# Minibinder design against a response regulatory domain-containing protein

Target sequence: MSMRCLLVDDSIRFLEAARSLLERDGIPVVGVALSGTEALAQAAELTPDIVLVDLELDGESGFDVAVELTRSVSCVIILISTHALDDVQELVAGSPARGFLPKSALSARAIRELLGGDGEGPPA

Starting binder sequence: HHRSEEDEELLRLIIEITVEFLERVRREGGPDEYRRVVRLFRRPIRGYAGGRFSVEELADKTNLIIAITADEMARRRRRLARLRARRQ

Here is the predicted structure of the unmutated complex.
């Protein structure tokens, strides 16, 4: 089962680095979005399995984007940030997200652990 | 297993980019920020040196650290600029 990923972050440099890292380890990045508006449009178009959403989007709250995404499409949300979990714990706990990753800990393994698996496919 | 000539060229580029970035961190962020950011590169470098990562994986990990650090530095500058503007 492929985990088609959409990345949402206002940093092009981060998006390029994250895409390369995730795709090397078997998570296809089917799209990237620089804003909440773009994220909603792309999620509807691409129907990704997972969406990584930066909490700090320029001029927007990643929490609000995550809420709107779960209303619009069937996807799993993972929140990401340069902040440690302790700094954003209440916001993350109140969100529809499956989990949270510091950007410095981003990896395919970390994503798979949040989703509760080692990459094993579903039963037939 | 063994480094090819292409791998050695990529490694030199990674080192050059990383050193240039660290010099920028020292200049713009000062010695404490420099030391903090240097520590972020230790794990990827050790993993590569120990044979756990390919040179392409090292490039991915170092590019990620650079992207995150550059964004943090830019945000810190904007916050400081806004605070200074309010005190005037």
């Amino acid at each position: 089962m492929s985990m088609r990923c959409l990345l949402v972050d206002d940093s092009i440099r981060f998006l390029e680095a994250a895409r390369s890292l995730l795709e090397r380890d078997g998570i296809p990045v089917v799209g990237v979005a620089l804003s909440g508006t773009e994220a909603l449009a792309q999620a509807a178009e691409l129907t990704p399995d997972i969406v990584l959403v930066d909490l700090e989007l320029d001029g927007e709250s990643g929490f609000d984007v995550a809420v709107e995404l779960t209303r619009s499409v069937s996807c799993v949300i993972i929140l990401i940030s340069t902040h440690a979990l302790d700094d954003v714990q209440e916001l993350v706990a109140g969100s529809p997200a499956r989990g949270f990753l510091p950007k410095s800990a981003l990896s395919a393994r970390a994503i798979r652990e949040l989703l509760g698996g080692d990459g094993e496919g579903p039963p037939a | 297993h063994h480094r090819s000539e292409e791998d050695e060229e990529l490694l030199r580029l990674i080192i050059e980019i990383t050193v240039e970035f660290l010099e920028r961190v020292r200049r713009e962020g000062g010695p404490d920020e420099y030391r903090r950011v240097v520590r972020l590169f230790r794990r990827p470098i050790r993993g590569y040196a120990g044979g756990r990562f390919s040179v392409e994986e090292l490039a991915d990990k170092t590019n990620l650290i650079i992207a995150i650090t550059a964004d943090e530095m830019a945000r810190r500058r904007r916050r400081l600029a806004r605070l200074r503007a309010r005190r005037q």

All structures and outcomes here are computed predictions, and none has been tested in the laboratory.

## E56D and E72D

The first candidate shortens two glutamates on the binder's third helix. In the starting design, Glu56 rests against target Arg24 and Glu72 against target Thr82.

The pair is predicted to be tolerated, and the starting design remains the current lead. Both aspartates only graze their former partners, while binder Glu57 now leans on Arg24. Either the weakened contacts matter little or the new one compensates.

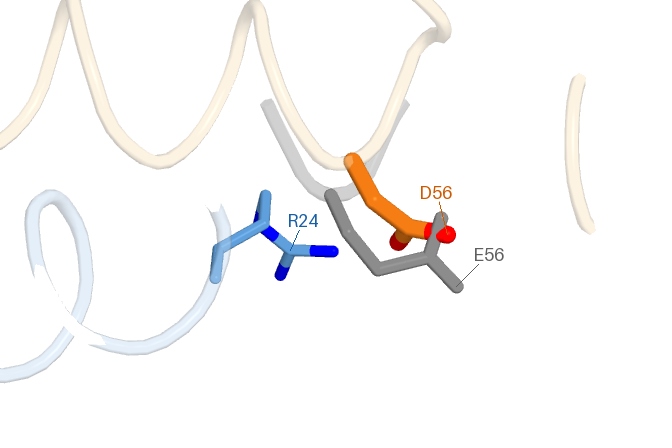
E56D is shown beside target Arg24, with the old side chain in gray, the new one in orange and target residues in blue. Only one of the repeated predictions is pictured each time, with dashes for its possible hydrogen bonds; the text counts only contacts that most of the models share.

## D60E and E72Y

Binder Asp60 hydrogen-bonds to target Ser20, lies against Leu21 and forms a salt bridge with Arg24. It gains a methylene group here, while tyrosine replaces Glu72 beside target Thr82.

This candidate ranks worse. Its placement on the target is uncertain, so no new contacts can be described. A longer side chain at 60 may misalign the carboxylate, but the tyrosine could also contribute.

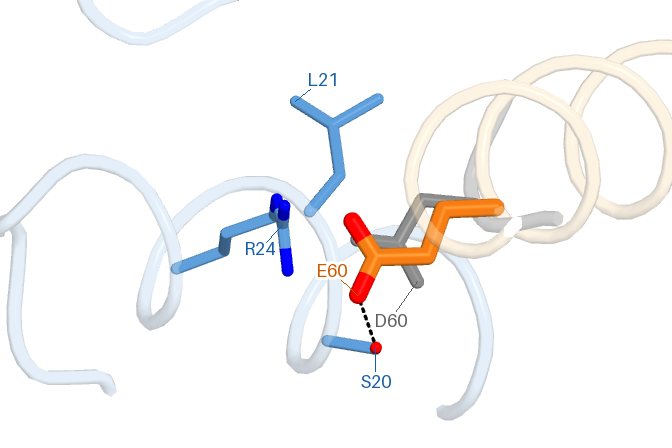
D60E is shown with target Ser20, Leu21 and Arg24.

## E57Q and I68V

Binder Glu57 sits near target Asp25, a like charge, and becomes neutral glutamine. Ile68, which contacts target Phe14, Thr82, Lys103 and Ser104, shrinks to valine.

The calculation favors this candidate, making it the current lead. Gln57 hydrogen-bonds to Asp25, and Val68 keeps Phe14 and Lys103. Binder Leu64 now reaches target Leu21 and Leu106, and binder Leu40 meets target Ser104. Binder Ala67 leaves target Phe14, and binder Asp71 is no longer close to the like-charged target Asp9. Relief of repulsion and a closer hydrophobic fit are both plausible, and neither change can be credited alone.

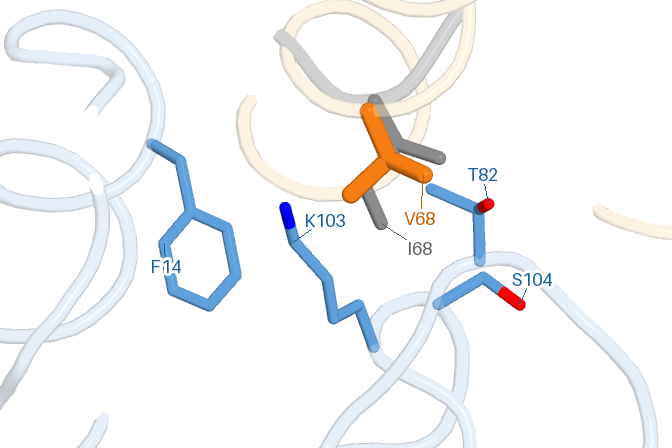
I68V is shown among target Phe14, Thr82, Lys103 and Ser104.

## D60W and R75H

Tryptophan replaces binder Asp60, the partner of target Ser20, Leu21 and Arg24. Histidine replaces Arg75, which forms a salt bridge with the target's Glu56 but also lies near the positive target Lys103.

The result is expected to be a much weaker binder than the current lead, and no reliable bound arrangement emerges. Both changes remove a charged partner for the target, and the large indole ring probably fits poorly where a small carboxylate sat.

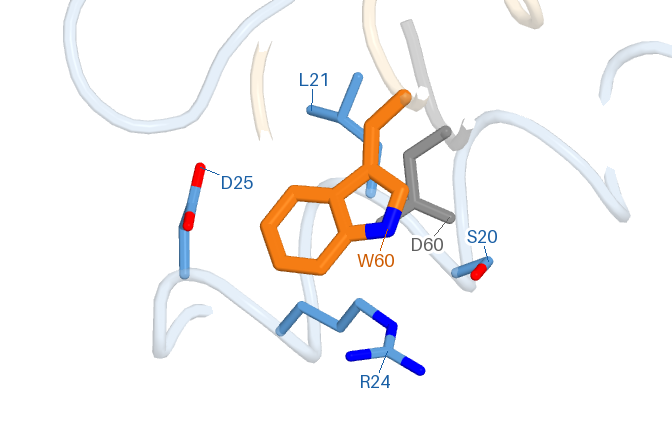
D60W is shown with target Ser20, Leu21, Arg24 and Asp25.

## K61R

Binder Lys61 only brushes target Leu21 and Ser107. Arginine keeps its positive charge but carries it on a broader group with slightly more reach.

The change is predicted to be advantageous and joins the current lead. Arg61 forms a salt bridge with target Asp25, although binder Leu40 loses touch with target Ser104. The guanidinium group seems able to engage a carboxylate that lysine left unpaired.

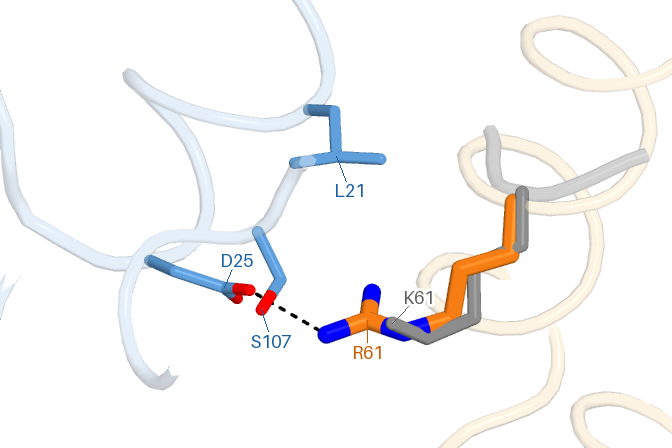
K61R is shown near target Leu21, Asp25 and Ser107.

## D60S and L64S

Two binder residues become serine. Asp60 holds target Ser20 and Arg24 through polar bonds, and Leu64 nestles among target Phe14, Ala18, Leu21 and Leu106.

This candidate is far inferior by the score, and its position on the target is unresolved. Serine can supply neither a negative charge for Arg24 nor the greasy bulk to cover the hydrophobic patch. Either loss could account for the drop.

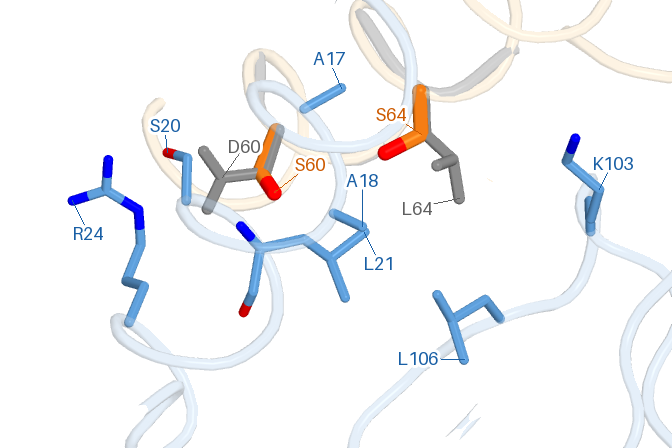
L64S and D60S are overlaid on the earlier design's pose, near target residues including Ser20, Leu21, Arg24 and Leu106.

## E56L and D71S

Leucine replaces binder Glu56, which leans on target Arg24. Serine replaces Asp71, which hydrogen-bonds to target Ser11.

The calculation disfavors the pair. Leu56 still lies against Arg24, but Ser71 makes no lasting contact with the target. The lost hydrogen bond is a likely cause, though removing a negative charge near Arg24 may also cost something.

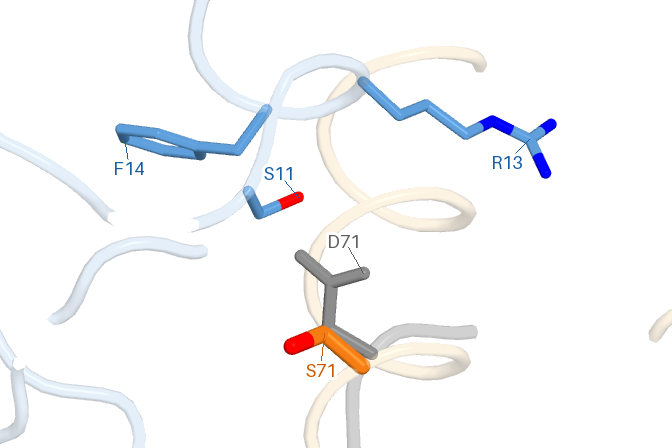
D71S is shown with target Ser11, Arg13 and Phe14.

## D60E and A67M

Binder Asp60, bonded to target Ser20 and Arg24, again becomes glutamate. This time it is paired with methionine in place of Ala67, whose methyl group touches target Arg13.

The combination is predicted to be severely damaging, with no dependable docking. Both side chains grow and may hold the helix away from the target. This second setback involving Glu60 suggests that charge alone is insufficient there, although neither candidate isolates it.

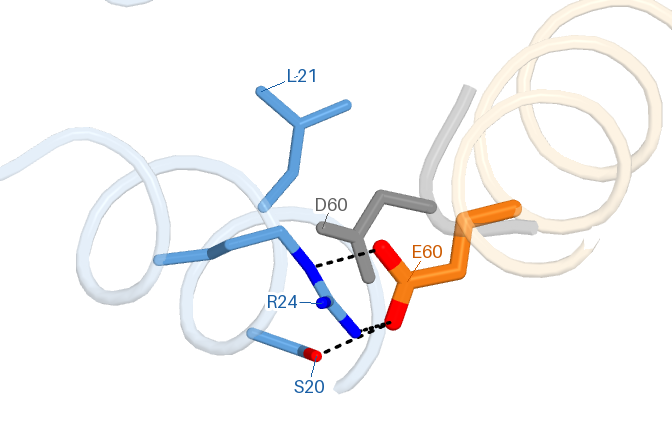
D60E is shown against target Ser20, Leu21 and Arg24.

## R61V and L64E

Valine replaces binder Arg61, the salt-bridge partner of target Asp25. Glutamate replaces Leu64 on the patch formed by target Phe14, Ala18, Leu21 and Leu106.

This candidate ranks far worse than the current lead, and how it would bind is unclear. Valine cannot pair with Asp25, and burying a carboxylate among hydrophobic side chains is usually costly, so both changes may contribute.

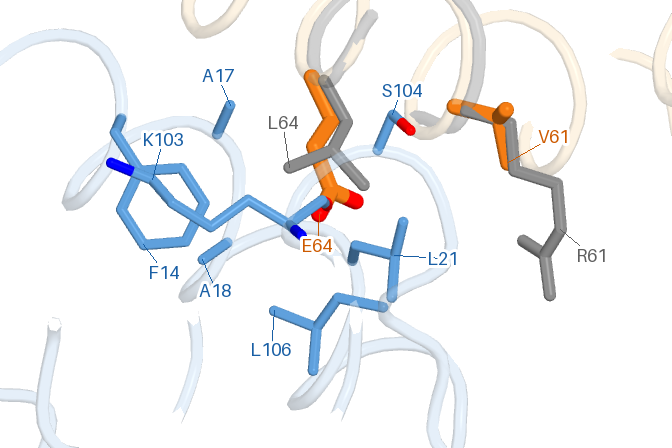
L64E and R61V are overlaid on the earlier design's pose, near target residues including Phe14, Ala18, Leu21 and Leu106.

## L80E

Binder Leu80 lies toward the end of the third helix and has no persistent contact with the target. It becomes glutamate.

The ranking is essentially unchanged, so the current lead stays. Glu80 also remains clear of the target, which probably explains why a charge is acceptable here.

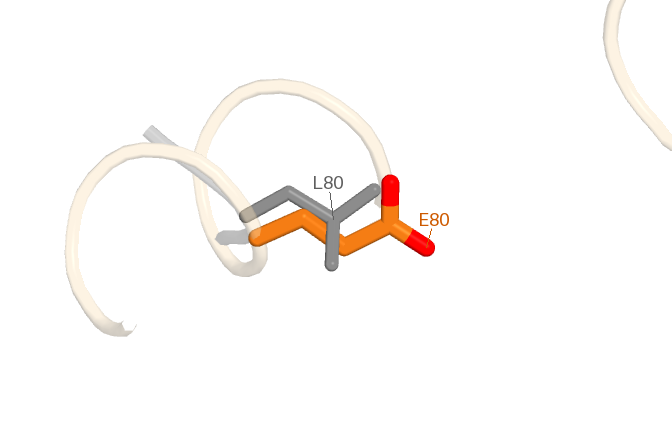
L80E is shown with no target residue close enough to draw.

## R61Q and E72T

Neutral glutamine takes the place of binder Arg61, which pairs with target Asp25. Threonine takes the place of Glu72, which rests on target Thr82.

A weaker binder is expected from these changes. Gln61 only skims target Leu21, Leu106 and Ser107, and Thr72 scarcely reaches Thr82. The missing salt bridge is the likelier cause, since loosening the Thr82 contact was tolerated in the first candidate.

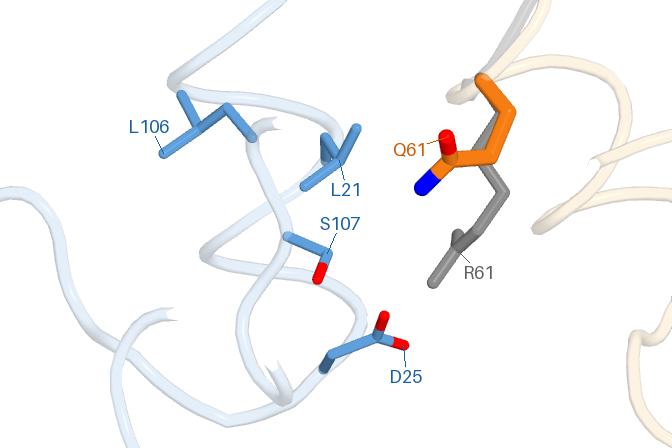
R61Q is shown with target Leu21, Asp25, Leu106 and Ser107.

## Q57I and L64F

Binder Gln57, hydrogen-bonded to target Asp25, becomes isoleucine. Leu64 becomes phenylalanine, placing a ring on the patch around target Phe14 and Leu21.

The candidate is inferior by the score. Ile57 lies against target Arg24 and cannot bond to Asp25, while Phe64 keeps leucine's partners and adds target Ala17. Binder Glu56 loses target Arg24, and binder Asp60 loses Leu21. Binder Asp71 trades target Ser11 for contact with Thr82 and a salt bridge with Lys103. The ring may nudge the helix out of position, but its effect cannot be separated from the lost bond at 57.

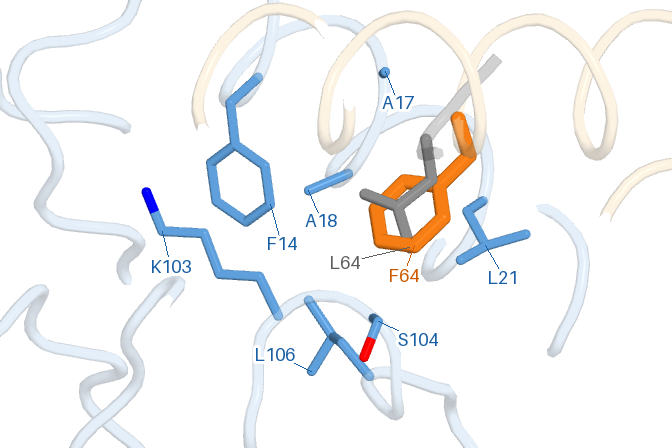
L64F is shown among target residues including Phe14, Ala17, Ala18, Leu21 and Leu106.

## E72M

Methionine replaces binder Glu72 against target Thr82, offering similar length without the charge.

The change is predicted to be tolerated, with no clear gain, and is not carried forward. Met72 touches Thr82 as glutamate did, suggesting that this contact does not depend on a carboxylate.

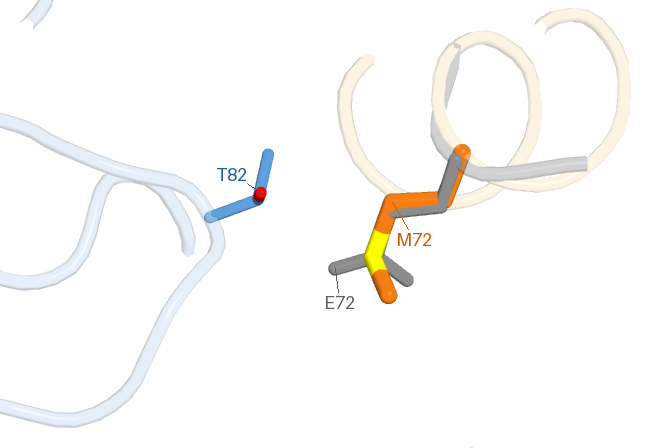
E72M is shown beside target Thr82.

## A67G and D71E

Binder Ala67 loses the methyl group that touches target Arg13. Asp71, hydrogen-bonded to target Ser11, lengthens to glutamate.

The calculation strongly disfavors this candidate. Gly67 hardly meets Arg13. Glu71 gives up Ser11, contacts target Thr82 and forms a salt bridge with Lys103, but it also approaches target Asp9, Asp10 and Asp54. Repulsion from this acidic cluster may outweigh the new bridge, and glycine may loosen the helix as well.

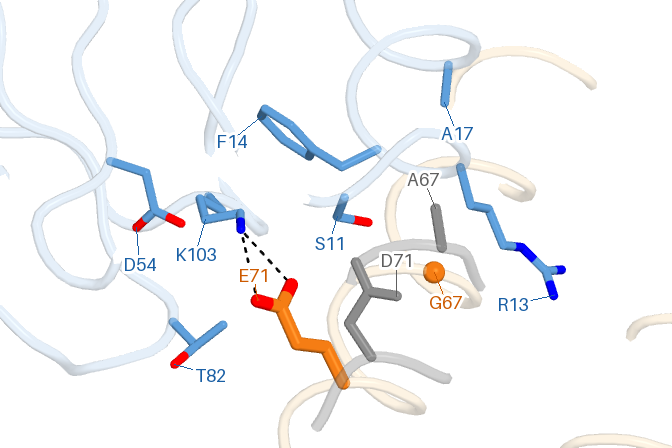
D71E and A67G are shown with target residues including Ser11, Arg13, Asp54, Thr82 and Lys103.

## R52E and A70T

Binder Arg52, in a loop with no stable target contact, becomes glutamate. Ala70, which only grazes target Arg13, becomes threonine.

This candidate is superior by the score and becomes the current lead. Thr70 rests on Arg13, and Glu52 lightly touches target Arg109. Binder Asp71 gains a salt bridge with Arg13, and binder Leu40 regains target Ser104. Threonine may steady Arg13, while the charge reversal may suit the area around Arg109. Their separate contributions are unknown.

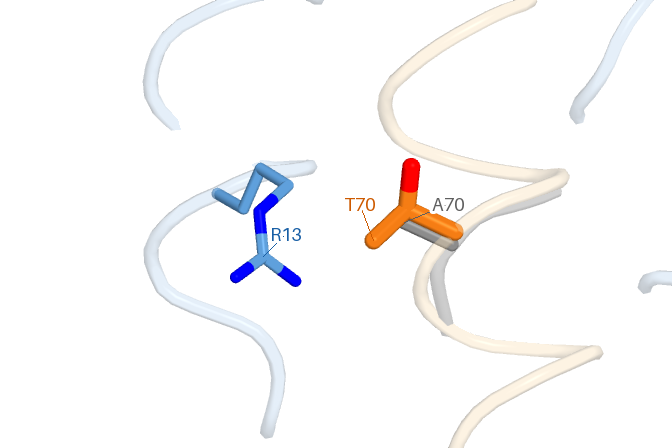
A70T is shown beside target Arg13.

## D60Y

Tyrosine alone replaces binder Asp60, which contacts target Leu21, hydrogen-bonds to Ser20 and forms a salt bridge with Arg24.

The expected result is a much weaker binder. Tyr60 lies against the same residues but makes neither polar bond, and binder Gln57 loses its hydrogen bond to target Asp25. This change isolates position 60 and suggests that covering the surface cannot replace aspartate's well-placed carboxylate.

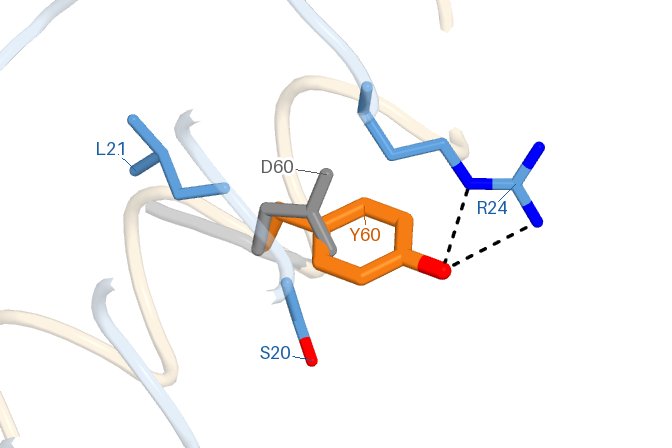
D60Y is shown with target Ser20, Leu21 and Arg24.

## E72K

Binder Glu72, resting on target Thr82, has its charge reversed by lysine.

The candidate ranks about level with the current lead, which is retained. Lys72 has no sustained contact with the target, so the Thr82 contact appears dispensable.

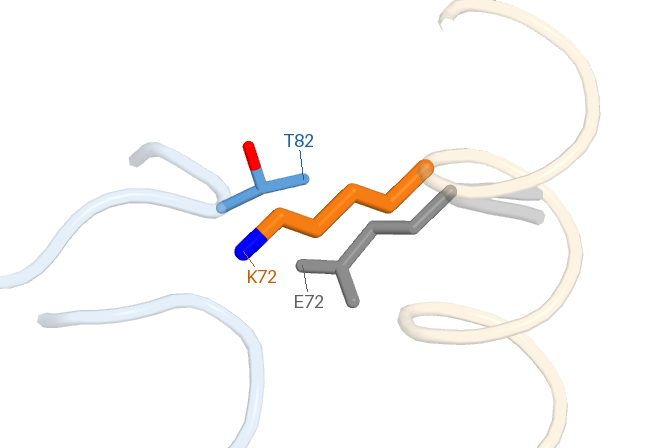
E72K is shown near target Thr82.

## E72A

Alanine trims binder Glu72, the neighbor of target Thr82, down to a methyl group.

The calculation shows no real preference, and the current lead keeps glutamate. Ala72 makes no regular target contact, and binder Arg75 loses a salt bridge it has with target Asp10 in the current lead. Neither interaction seems to contribute much.

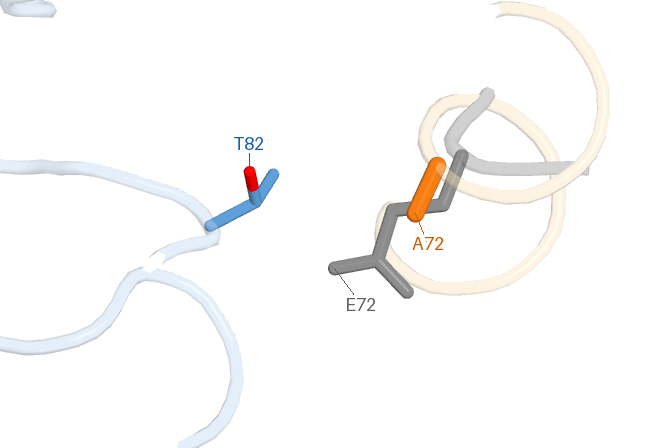
E72A is shown near target Thr82.

## The final design

The best design is the candidate that introduced R52E and A70T, which also carries E57Q, I68V and K61R. It ranks far better than the starting design, and its interface is predicted with confidence.

Final binder sequence: HHRSEEDEELLRLIIEITVEFLERVRREGGPDEYRRVVRLFRRPIRGYAGGEFSVEQLADRTNLIIAVTTDEMARRRRRLARLRARRQ

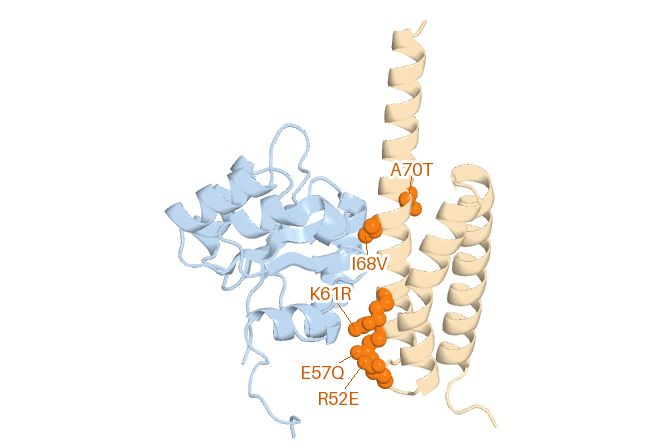
The final complex is shown with the target in pale blue, the binder in pale orange and side chains that differ from the start as orange spheres.

## What the target wants from a binder

The predictions favor a helix with a hydrophobic center and closely matched polar residues on either side. Binder Leu64 covers target Phe14, Ala17, Ala18, Leu21 and Leu106, with Val68 alongside on Phe14, Lys103 and Ser104. Candidates with a polar, charged or aromatic residue at 64 all rank worse, though each carries a second change.

On one side, the calculation favors aspartate at binder position 60 for target Ser20 and Arg24, and every candidate replacing it falls behind. Target Asp25 is best served by arginine at 61, with a neutral hydrogen-bonding glutamine at 57.

On the other side, the favored arrangement has binder Asp71 bonded to target Ser11 and Arg13, with the small Ala67 and Thr70 against Arg13. This evidence comes from paired changes. Position 72 accepts varied side chains, and position 80 accepts a charge.

The predictions argue against bulk at 60, loss of the positive charge at 61 and, less directly, methionine or glycine at 67. They also suggest keeping binder carboxylates away from target Asp25 and from the cluster of target Asp9, Asp10 and Asp54.